Scientist: How does an antibody grip a largely helical site where greasy side chains lie among glutamates and glutamines? It must cover the former without stranding the latter. Our target is an aspartate/glutamate racemase family protein from Chelonobacter oris, possibly just one domain.

Target sequence: MKTIGVIGGMSPESTALYYSKINRGVNLYLGKNHSADLLLHSVDFETIVELQKNGEWVQAGQLLAQSAVMLEKMGADGLLLAA

Starting Fv: VH: QVQLQESGPGLVKPSETLSLTCTVSGGSISIRFLNWGWIRQPPGKGLEWIGSIDHSGSTNYNPSLKSRVTISVDTSKNQFSLKMNSMTAADTAVYYCARELINIDLETGELIILLAEYWGQGTLVTVSS VL: QSALTQPPSVSGAPGQRVAISCTGSSANIGAGYGVHWYQQLPRTAPKLLIYGNKYRPSGVPDRFSGSQSGTSASLVITGLQPEDEADYFCQSYDDSLKALVFGTGTKVTVL

In silico complex, binder last:
């Protein structure tokens, strides 16, 4: 069974839409009460926004790359960006 | 820690195609916000970025080389590759593979390739008849 | 400009201070995505030395420092050591080319 990893929080509202779309897609494909096996890391949106605004591009990129590595180590078989 | 290793022929004839592979160990090639790139250095000269590829197969190329470069990824082997057509003596260089850190500008939605974090050891490619 | 301009060489005695300039344009250094520096010891691959203008990765001594102003950047080595003899390259993202651009490189010689 595949586990879907999602990096979200940019924005929280768009992430909620991604969550619904992923689960609807899995249910449509498999039927019955199937839903996604899903890991979500929802970052603090303001943290990323402020880093970019202050020109701290590498630090912002490192936070997102660290999120991706963490989700892979936790067993995510694929990563989506909800932005 | 992630390690990268280049492999491929050290000698290429003029007009032929260079084909190099980079094998990634100690980490997955499929991680988002990380790109996988190729950079070259002619002997005794500076560094030139060739291009890079993300986990999904989306590529970015140096505009000066774009017409003859193809970068591809094989996630099942944890490898990415460079093909460069129409090689000439001017293409003689050490070729490096690298892991690149990226970001997306939240205001514009544009991809930014920031830096090369980790580099392979490099492989010399000589173009000679 | 497809490359950032650096002096071809600088030199200093052990313990001295050397500085390496890196000059670009509004499309690259001036776009504000950060200037990064790489050290290339003889016959080795480049290694990240400074990122984001001024930050050091773990393991890089504090005698290496960087700064950026406008379309230019600088790497400073204080307390110069024999092992600092290497080539040094600056690097930026060029927003016009959508590409990484490297500096022309500077050879540091320790006298």
């Amino acid at each position: 069974m595949k586990t879907i990893g999602v990096i979200g929080g940019m924005s929280p509202e768009s992430t909620a839409l991604y969550y619904s779309k992923i689960n609807r897609g899995v249910n449509l494909y498999l039927g019955k009460n199937h839903s996604a096996d899903l890991l979500l890391h929802s970052v603090d949106f303001e943290t990323i926004v402020e880093l970019q605004k202050n020109g701290e591009w590498v630090q912002a990129g490192q936070l997102l790359a660290q999120s991706a590595v963490m989700l892979e180590k936790m067993g995510a078989d694929g990563l989506l960006l909800a932005a | 820690q992630v390690q990268l290793q280049e492999s491929g022929p050290g000698l290429v004839k003029p007009s032929e195609t260079l084909s190099l592979t980079c094998t990634v160990s100690g980490g997955s090639i499929s991680i988002r916000f990380l790109n996988w790139g190729w950079i070259r250095q002619p002997p005794g000269k500076g560094l030139e970025w060739i291009g890079s590829i993300d986990h999904s197969g989306s590529t970015n190329y140096n505009p000066s080389l774009k017409s003859r470069v193809t970068i591809s990824v094989d996630t099942s082997k944890n490898q990415f590759s460079l093909k460069m057509n129409s090689m000439t003596a001017a293409d003689t260089a050490v070729y490096y593979c690298a892991r690149e850190l990226i970001n997306i500008d939240l205001e514009t939605g544009e991809l930014i390739i920031l830096l090369a974090e980790y580099w392979g050891q490099g492989t010399l490619v000589t173009v000679s008849s | 400009q497809s490359a950032l301009t650096q002096p071809p060489s600088v030199s200093g005695a052990p313990g001295q201070r050397v500085a390496i300039s890196c000059t670009g344009s509004s499309a690259n250094i001036g776009a504000g995505y950060g200037v990064h520096w790489y050290q290339q010891l003889p016959r080795t691959a480049p290694k990240l030395l400074i990122y984001g203008n001024k930050y050091r990765p773990s393991g890089v001594p504090d005698r290496f420092s960087g700064s950026q102003s406008g379309t230019s950047a600088s790497l400073v080595i204080t307390g110069l050591q024999p092992e600092d003899e290497a080539d040094y390259f600056c690097q930026s993202y060029d927003d016009s080319l959508k590409a990484l651009v490297f500096g022309t490189g500077t050879k540091v010689t320790v006298l």

Colleague: All structures and outcomes here are computed, not measured. Numbering is sequential along each chain. Antibody residues carry VH or VL, and the rest belong to the target. Each step is compared with the parent, the best design so far.

Scientist: What does VH S28->T/VH N103->L do?

Colleague: The pair is predicted to destabilize the complex. In the parent, VH S28 in CDR-H1 hydrogen-bonds to E72, while VH N103 in CDR-H3 bonds to the W57 backbone and rests against W57 and A60. The variant has no reliable pose, and neither swap can be blamed individually.

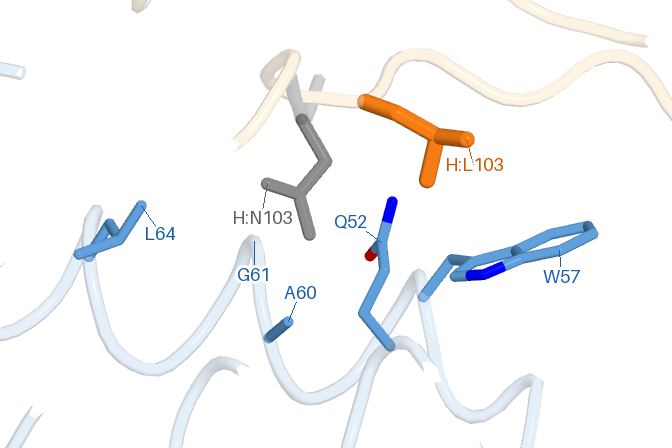
VH N103->L near target W57 and A60, with the old side chain gray, the new one orange and target residues blue. In every panel, a dashed line is a polar contact in that particular model; the discussion ignores those that don't recur across predictions.

Scientist: And VH F33->L/VL G52->S?

Colleague: That is expected to be a weaker binder, with no settled pose. VH F33 fills a hydrophobic patch formed by I7, L64, A65 and L81, which leucine may cover less fully. But VL G52 also gains a side chain near V58, so the cause is ambiguous.

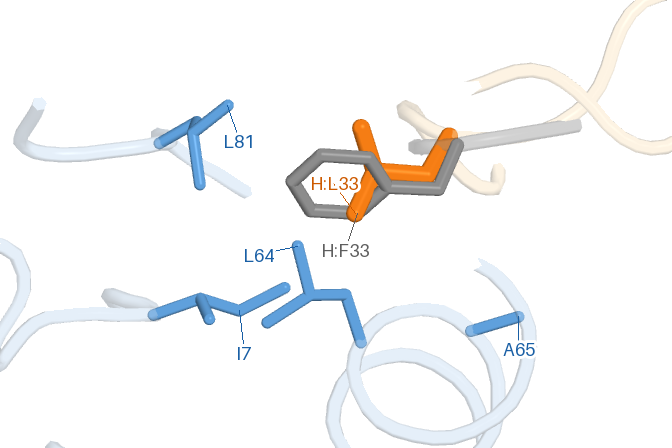
VH F33->L among target I7, L64, A65 and L81.

Scientist: What about VH L114->F?

Colleague: It is predicted to destabilize the complex. This CDR-H3 leucine lies against W57 and V58. The variant's placement is uncertain, but a rigid ring may fit there less well than leucine.

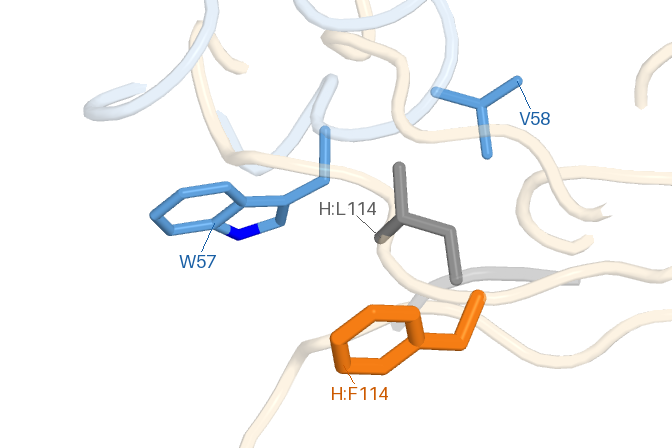
VH L114->F overlaid on the parent's pose, beside target W57 and V58.

Scientist: How does VH N103->Y fare?

Colleague: A weaker binder is expected. Tyrosine puts a large ring where a compact amide meets the W57 backbone. Crowding is plausible, though there is no trustworthy pose to confirm it.

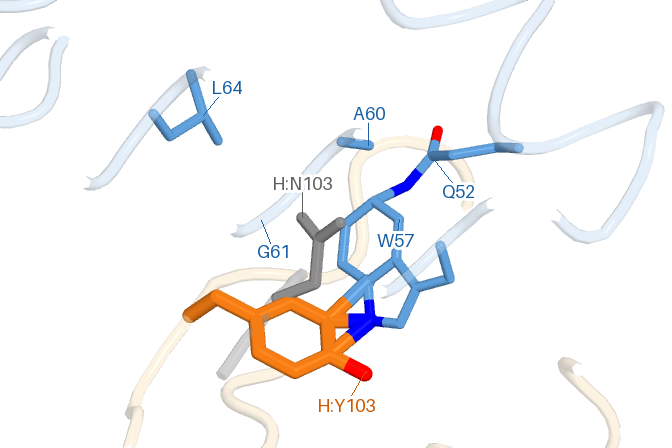
VH N103->Y near target Q52, W57 and A60.

Scientist: And VH L34->I, in CDR-H1?

Colleague: This swap is predicted to destabilize the complex and leaves the pose unresolved. The leucine only grazes A65, which explains little. Branching next to the backbone might disturb the loop.

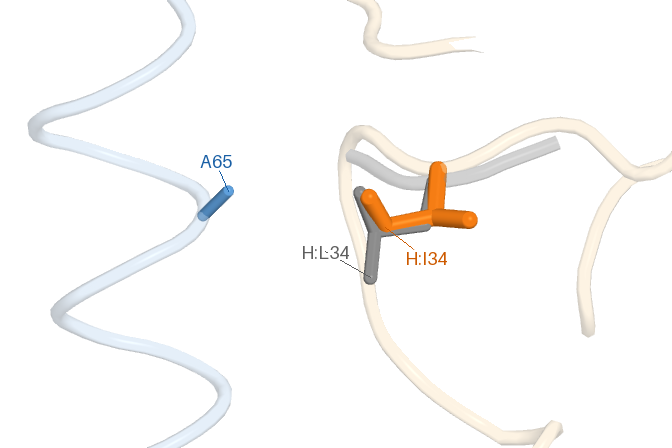
VH L34->I overlaid on the parent's pose, near target A65.

Scientist: What happens with VH S28->Y/VL G52->T?

Colleague: The variant is expected to be a weaker binder. Both swaps add bulk, one at the serine bonded to E72, the other at a CDR-L2 glycine skimming V58. Without a dependable pose, either could be responsible.

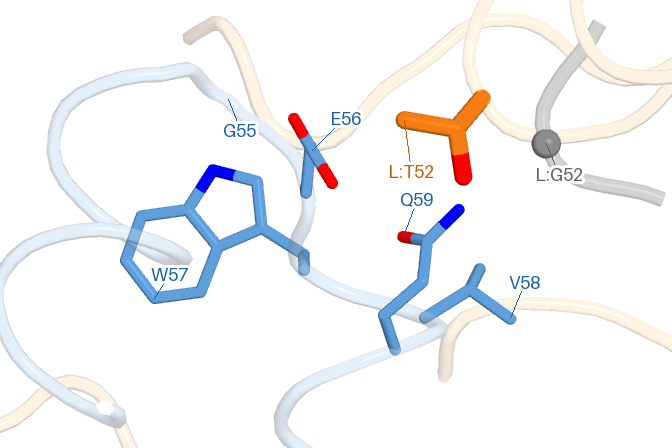
VL G52->T near target E56, W57 and V58.

Scientist: What does VH R32->M give?

Colleague: It is predicted to stabilize the complex and becomes the parent. The CDR-H1 arginine lies against the strand residues L79 and L81, and methionine reaches L80 as well. An uncharged, flexible chain probably suits these leucines better, even though VL G32 loses its backbone hydrogen bond to W57.

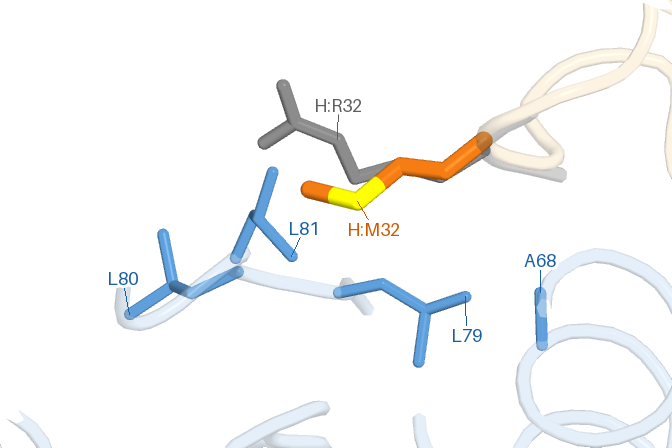
VH R32->M beside target L79, L80 and L81.

Scientist: And VH N103->Y on this parent?

Colleague: Here it is expected to be a much weaker binder, again without a reliable pose. The asparagine now bonds to Q52 as well as the W57 backbone, and a ring may simply not fit that space.

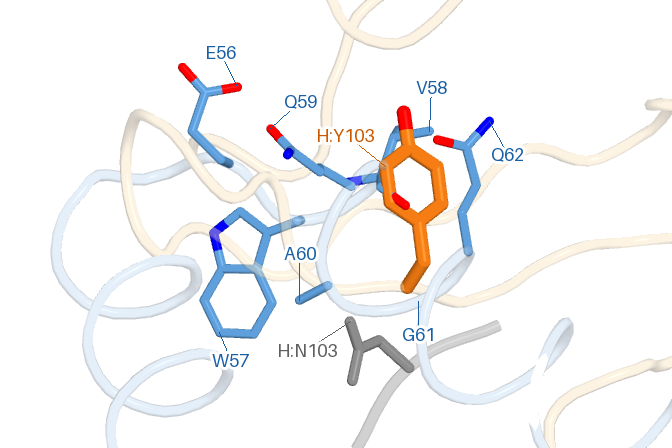
VH N103->Y overlaid on the parent's pose, near target W57, A60 and G61.

Scientist: What about its neighbor, VH I104->F?

Colleague: That swap is predicted to stabilize the complex, so it carries forward. Both residues hydrogen-bond to Q52 through their backbone, and VH N103 loses its own bond to Q52. The contacts don't account for the gain.

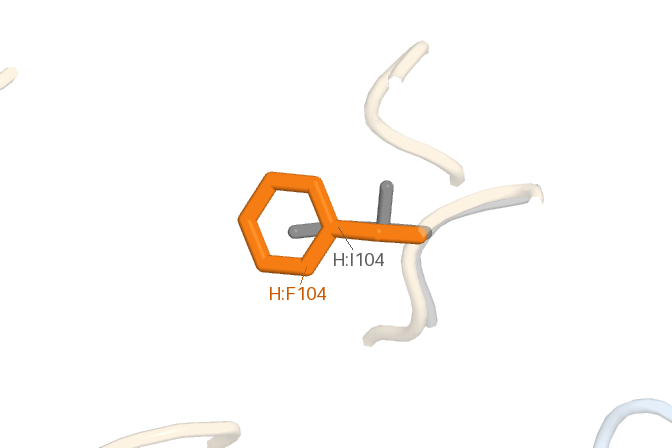
VH I104->F, with no target residue close enough to be drawn.

Scientist: How does VL Y33->K do?

Colleague: It is predicted to destabilize the complex greatly. The CDR-L1 tyrosine packs against W57, and the lysine variant finds no convincing pose. Presumably a charged, flexible chain is a poor substitute for a flat ring against tryptophan.

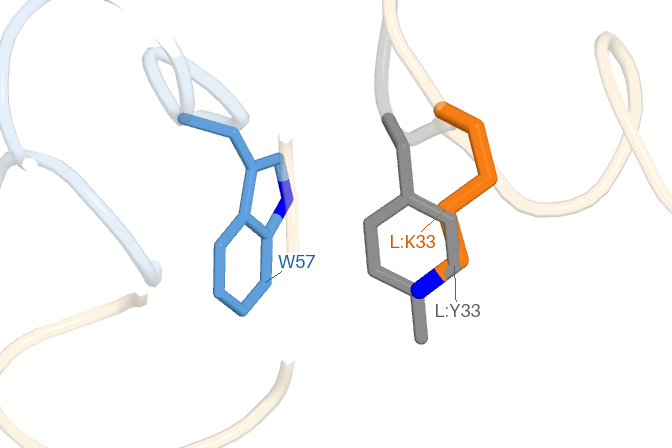
VL Y33->K overlaid on the parent's pose, beside target W57.

Scientist: And VH L34->F/VH N103->S?

Colleague: This is expected to be a stronger binder, and both swaps stay. Phenylalanine keeps the contact that leucine has with A65 in this parent. Serine gives up the bond to the W57 backbone and only brushes Q52, W57, A60 and G61. VH I31 gains A68, while VH S28 loses its E72 bond and VH L101 leaves G61. Those hydrogen bonds therefore look dispensable, but neither swap can take the credit alone.

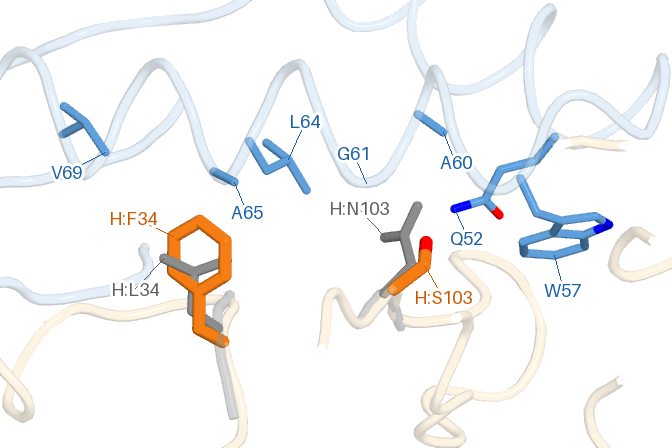
VH L34->F/VH N103->S near target W57, A60, G61 and A65.

Scientist: What of VL P57->S?

Colleague: Predicted stability is about the same, so the parent stands. Neither residue at this CDR-L2 position keeps steady contact with the target. VH L101 slips off V58 at no apparent cost.

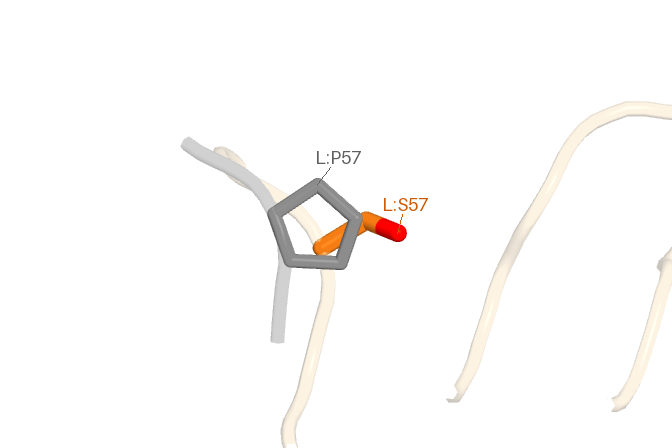
VL P57->S, with no target residue near enough to be shown.

Scientist: And VH I31->L/VL Y55->K?

Colleague: A far weaker binder is expected, with no clear pose. VH I31 sits on A68, V69 and E72, and VL Y55 both touches and hydrogen-bonds to E56. Lysine might seem a natural partner for glutamate, but charge guarantees no fit. Either swap could cause the loss.

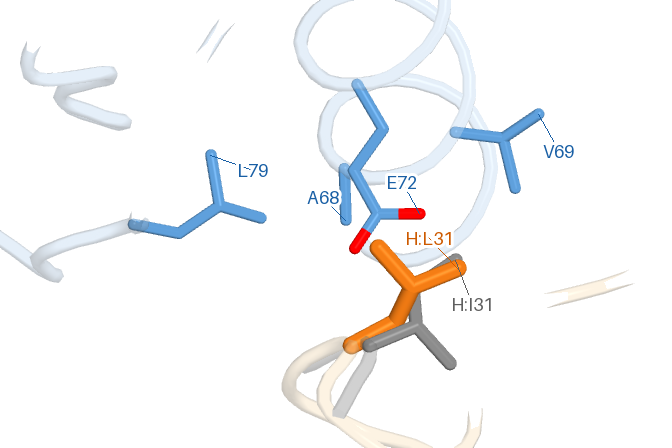
VH I31->L overlaid on the parent's pose, beside target A68, V69 and E72.

Scientist: What does VL G32->S change?

Colleague: Predicted binding hardly moves, and the swap is not kept. Glycine and serine alike only skim G55 and W57, so the hydroxyl seems to add little. Elsewhere, VH F34 picks up V69.

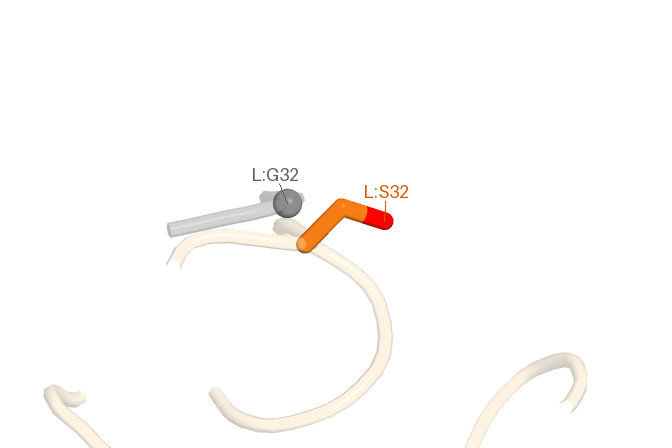
VL G32->S, shown without target residues, as none is close enough.

Scientist: And VH S103->T?

Colleague: It is predicted to destabilize the complex severely. Serine sits lightly by Q52, W57, A60 and G61, yet one extra methyl leaves no credible pose. Together with the tyrosine results, this suggests little tolerance for bulk or branching near the backbone.

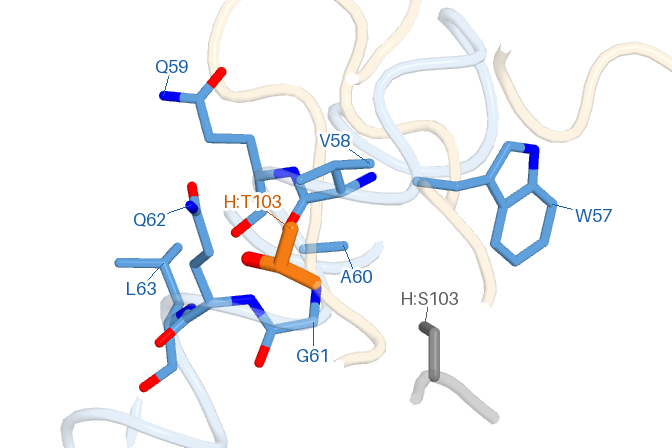
VH S103->T overlaid on the parent's pose, near target W57, A60 and G61.

Scientist: How about VH I102->V?

Colleague: The variant is expected to be a stronger binder and becomes the parent. Both residues barely reach G61, so the effect looks indirect, perhaps through CDR-H3 settling differently. VH F104 now packs against L81 and A83, and VL G32 regains its backbone bond to W57. Meanwhile VH L101 leaves Q62 and VH I112 leaves W57.

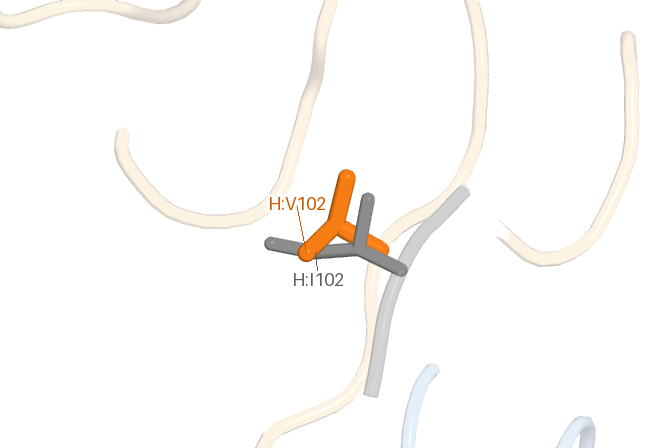
VH I102->V, with no target residue within drawing range.

Scientist: And VH D105->L/VH L115->F?

Colleague: Together they are predicted to destabilize the complex. The new residues touch the same partners as the old, W57 and V58 respectively. However, VH F104 loses L81 and A83, and VL G32 loses its W57 bond, while VH L101 and VH I112 return to Q62 and W57. This reverses the previous step's contact changes, suggesting that the loop's arrangement matters more than added hydrophobicity.

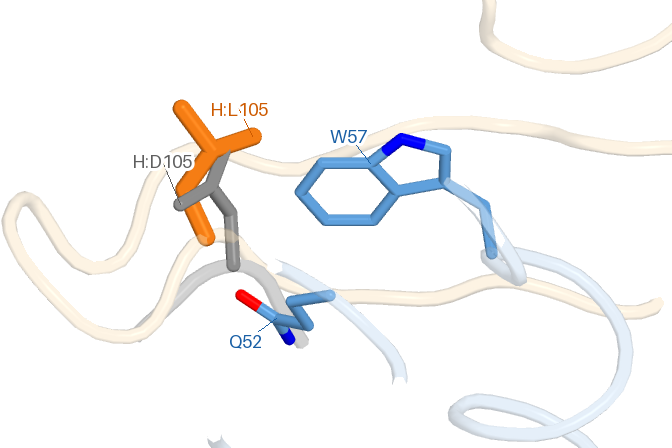
VH D105->L near target Q52 and W57.

Scientist: What about VL Y51->S, in the framework?

Colleague: Predicted binding is essentially unchanged, and the parent stays. Tyrosine packs against V58, whereas serine scarcely reaches it, and VH L101 regains Q62. That ring appears to be nonessential.

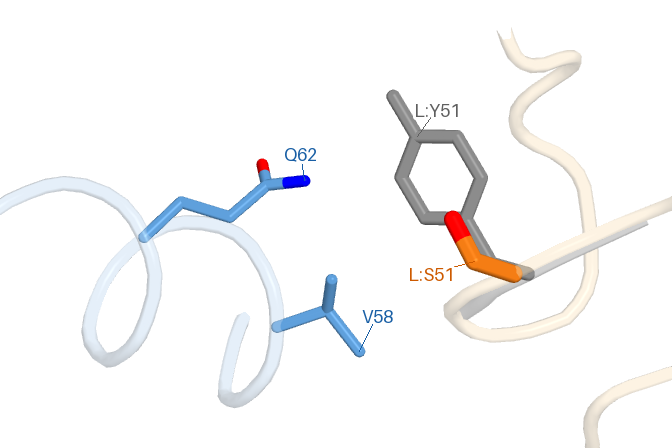
VL Y51->S near target V58 and Q62.

Scientist: Which design comes out best overall?

Colleague: The one carrying VH R32->M/VH L34->F/VH I102->V/VH N103->S/VH I104->F, with VL unchanged. It is expected to be a much stronger binder than the start, and its interface is modelled with confidence.

Final Fv: VH: QVQLQESGPGLVKPSETLSLTCTVSGGSISIMFFNWGWIRQPPGKGLEWIGSIDHSGSTNYNPSLKSRVTISVDTSKNQFSLKMNSMTAADTAVYYCARELVSFDLETGELIILLAEYWGQGTLVTVSS VL: QSALTQPPSVSGAPGQRVAISCTGSSANIGAGYGVHWYQQLPRTAPKLLIYGNKYRPSGVPDRFSGSQSGTSASLVITGLQPEDEADYFCQSYDDSLKALVFGTGTKVTVL

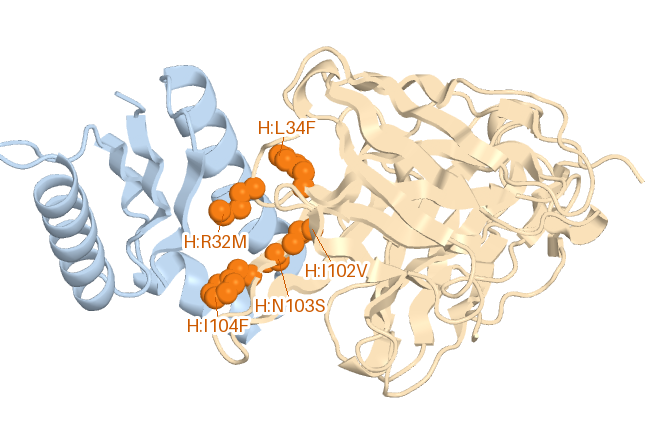
The whole final complex, with the target pale blue, the binder pale orange and side chains that differ from the start as orange spheres.

Scientist: So what does this target want from a binder?

Colleague: The predictions favor hydrophobic cover for the strands and adjoining helix. VH M32 lies along L79 to L81, the rings of VH F33 and VH F104 share L81, and VH I31 and VH F34 cover the helix from A65 to E72. VH L106, never varied, meets M10, F45, I48 and V49, and it joins VH F104 in bonding to Q52 through the backbone.

Around W57 and V58, they favor an aromatic ring at VL 33 and leucine at VH 114, with VH D105, VH L115 and the VL Y55 bond to E56 retained. Within CDR-H3, small residues are preferred: valine at VH 102 and serine at VH 103.

They disfavor charge at VH 32 or VL 33, isoleucine at VH 34, a ring at VH 114, and bulky or branched residues at VH 103. Hydrophobic side chains seem to help only where their shape fits.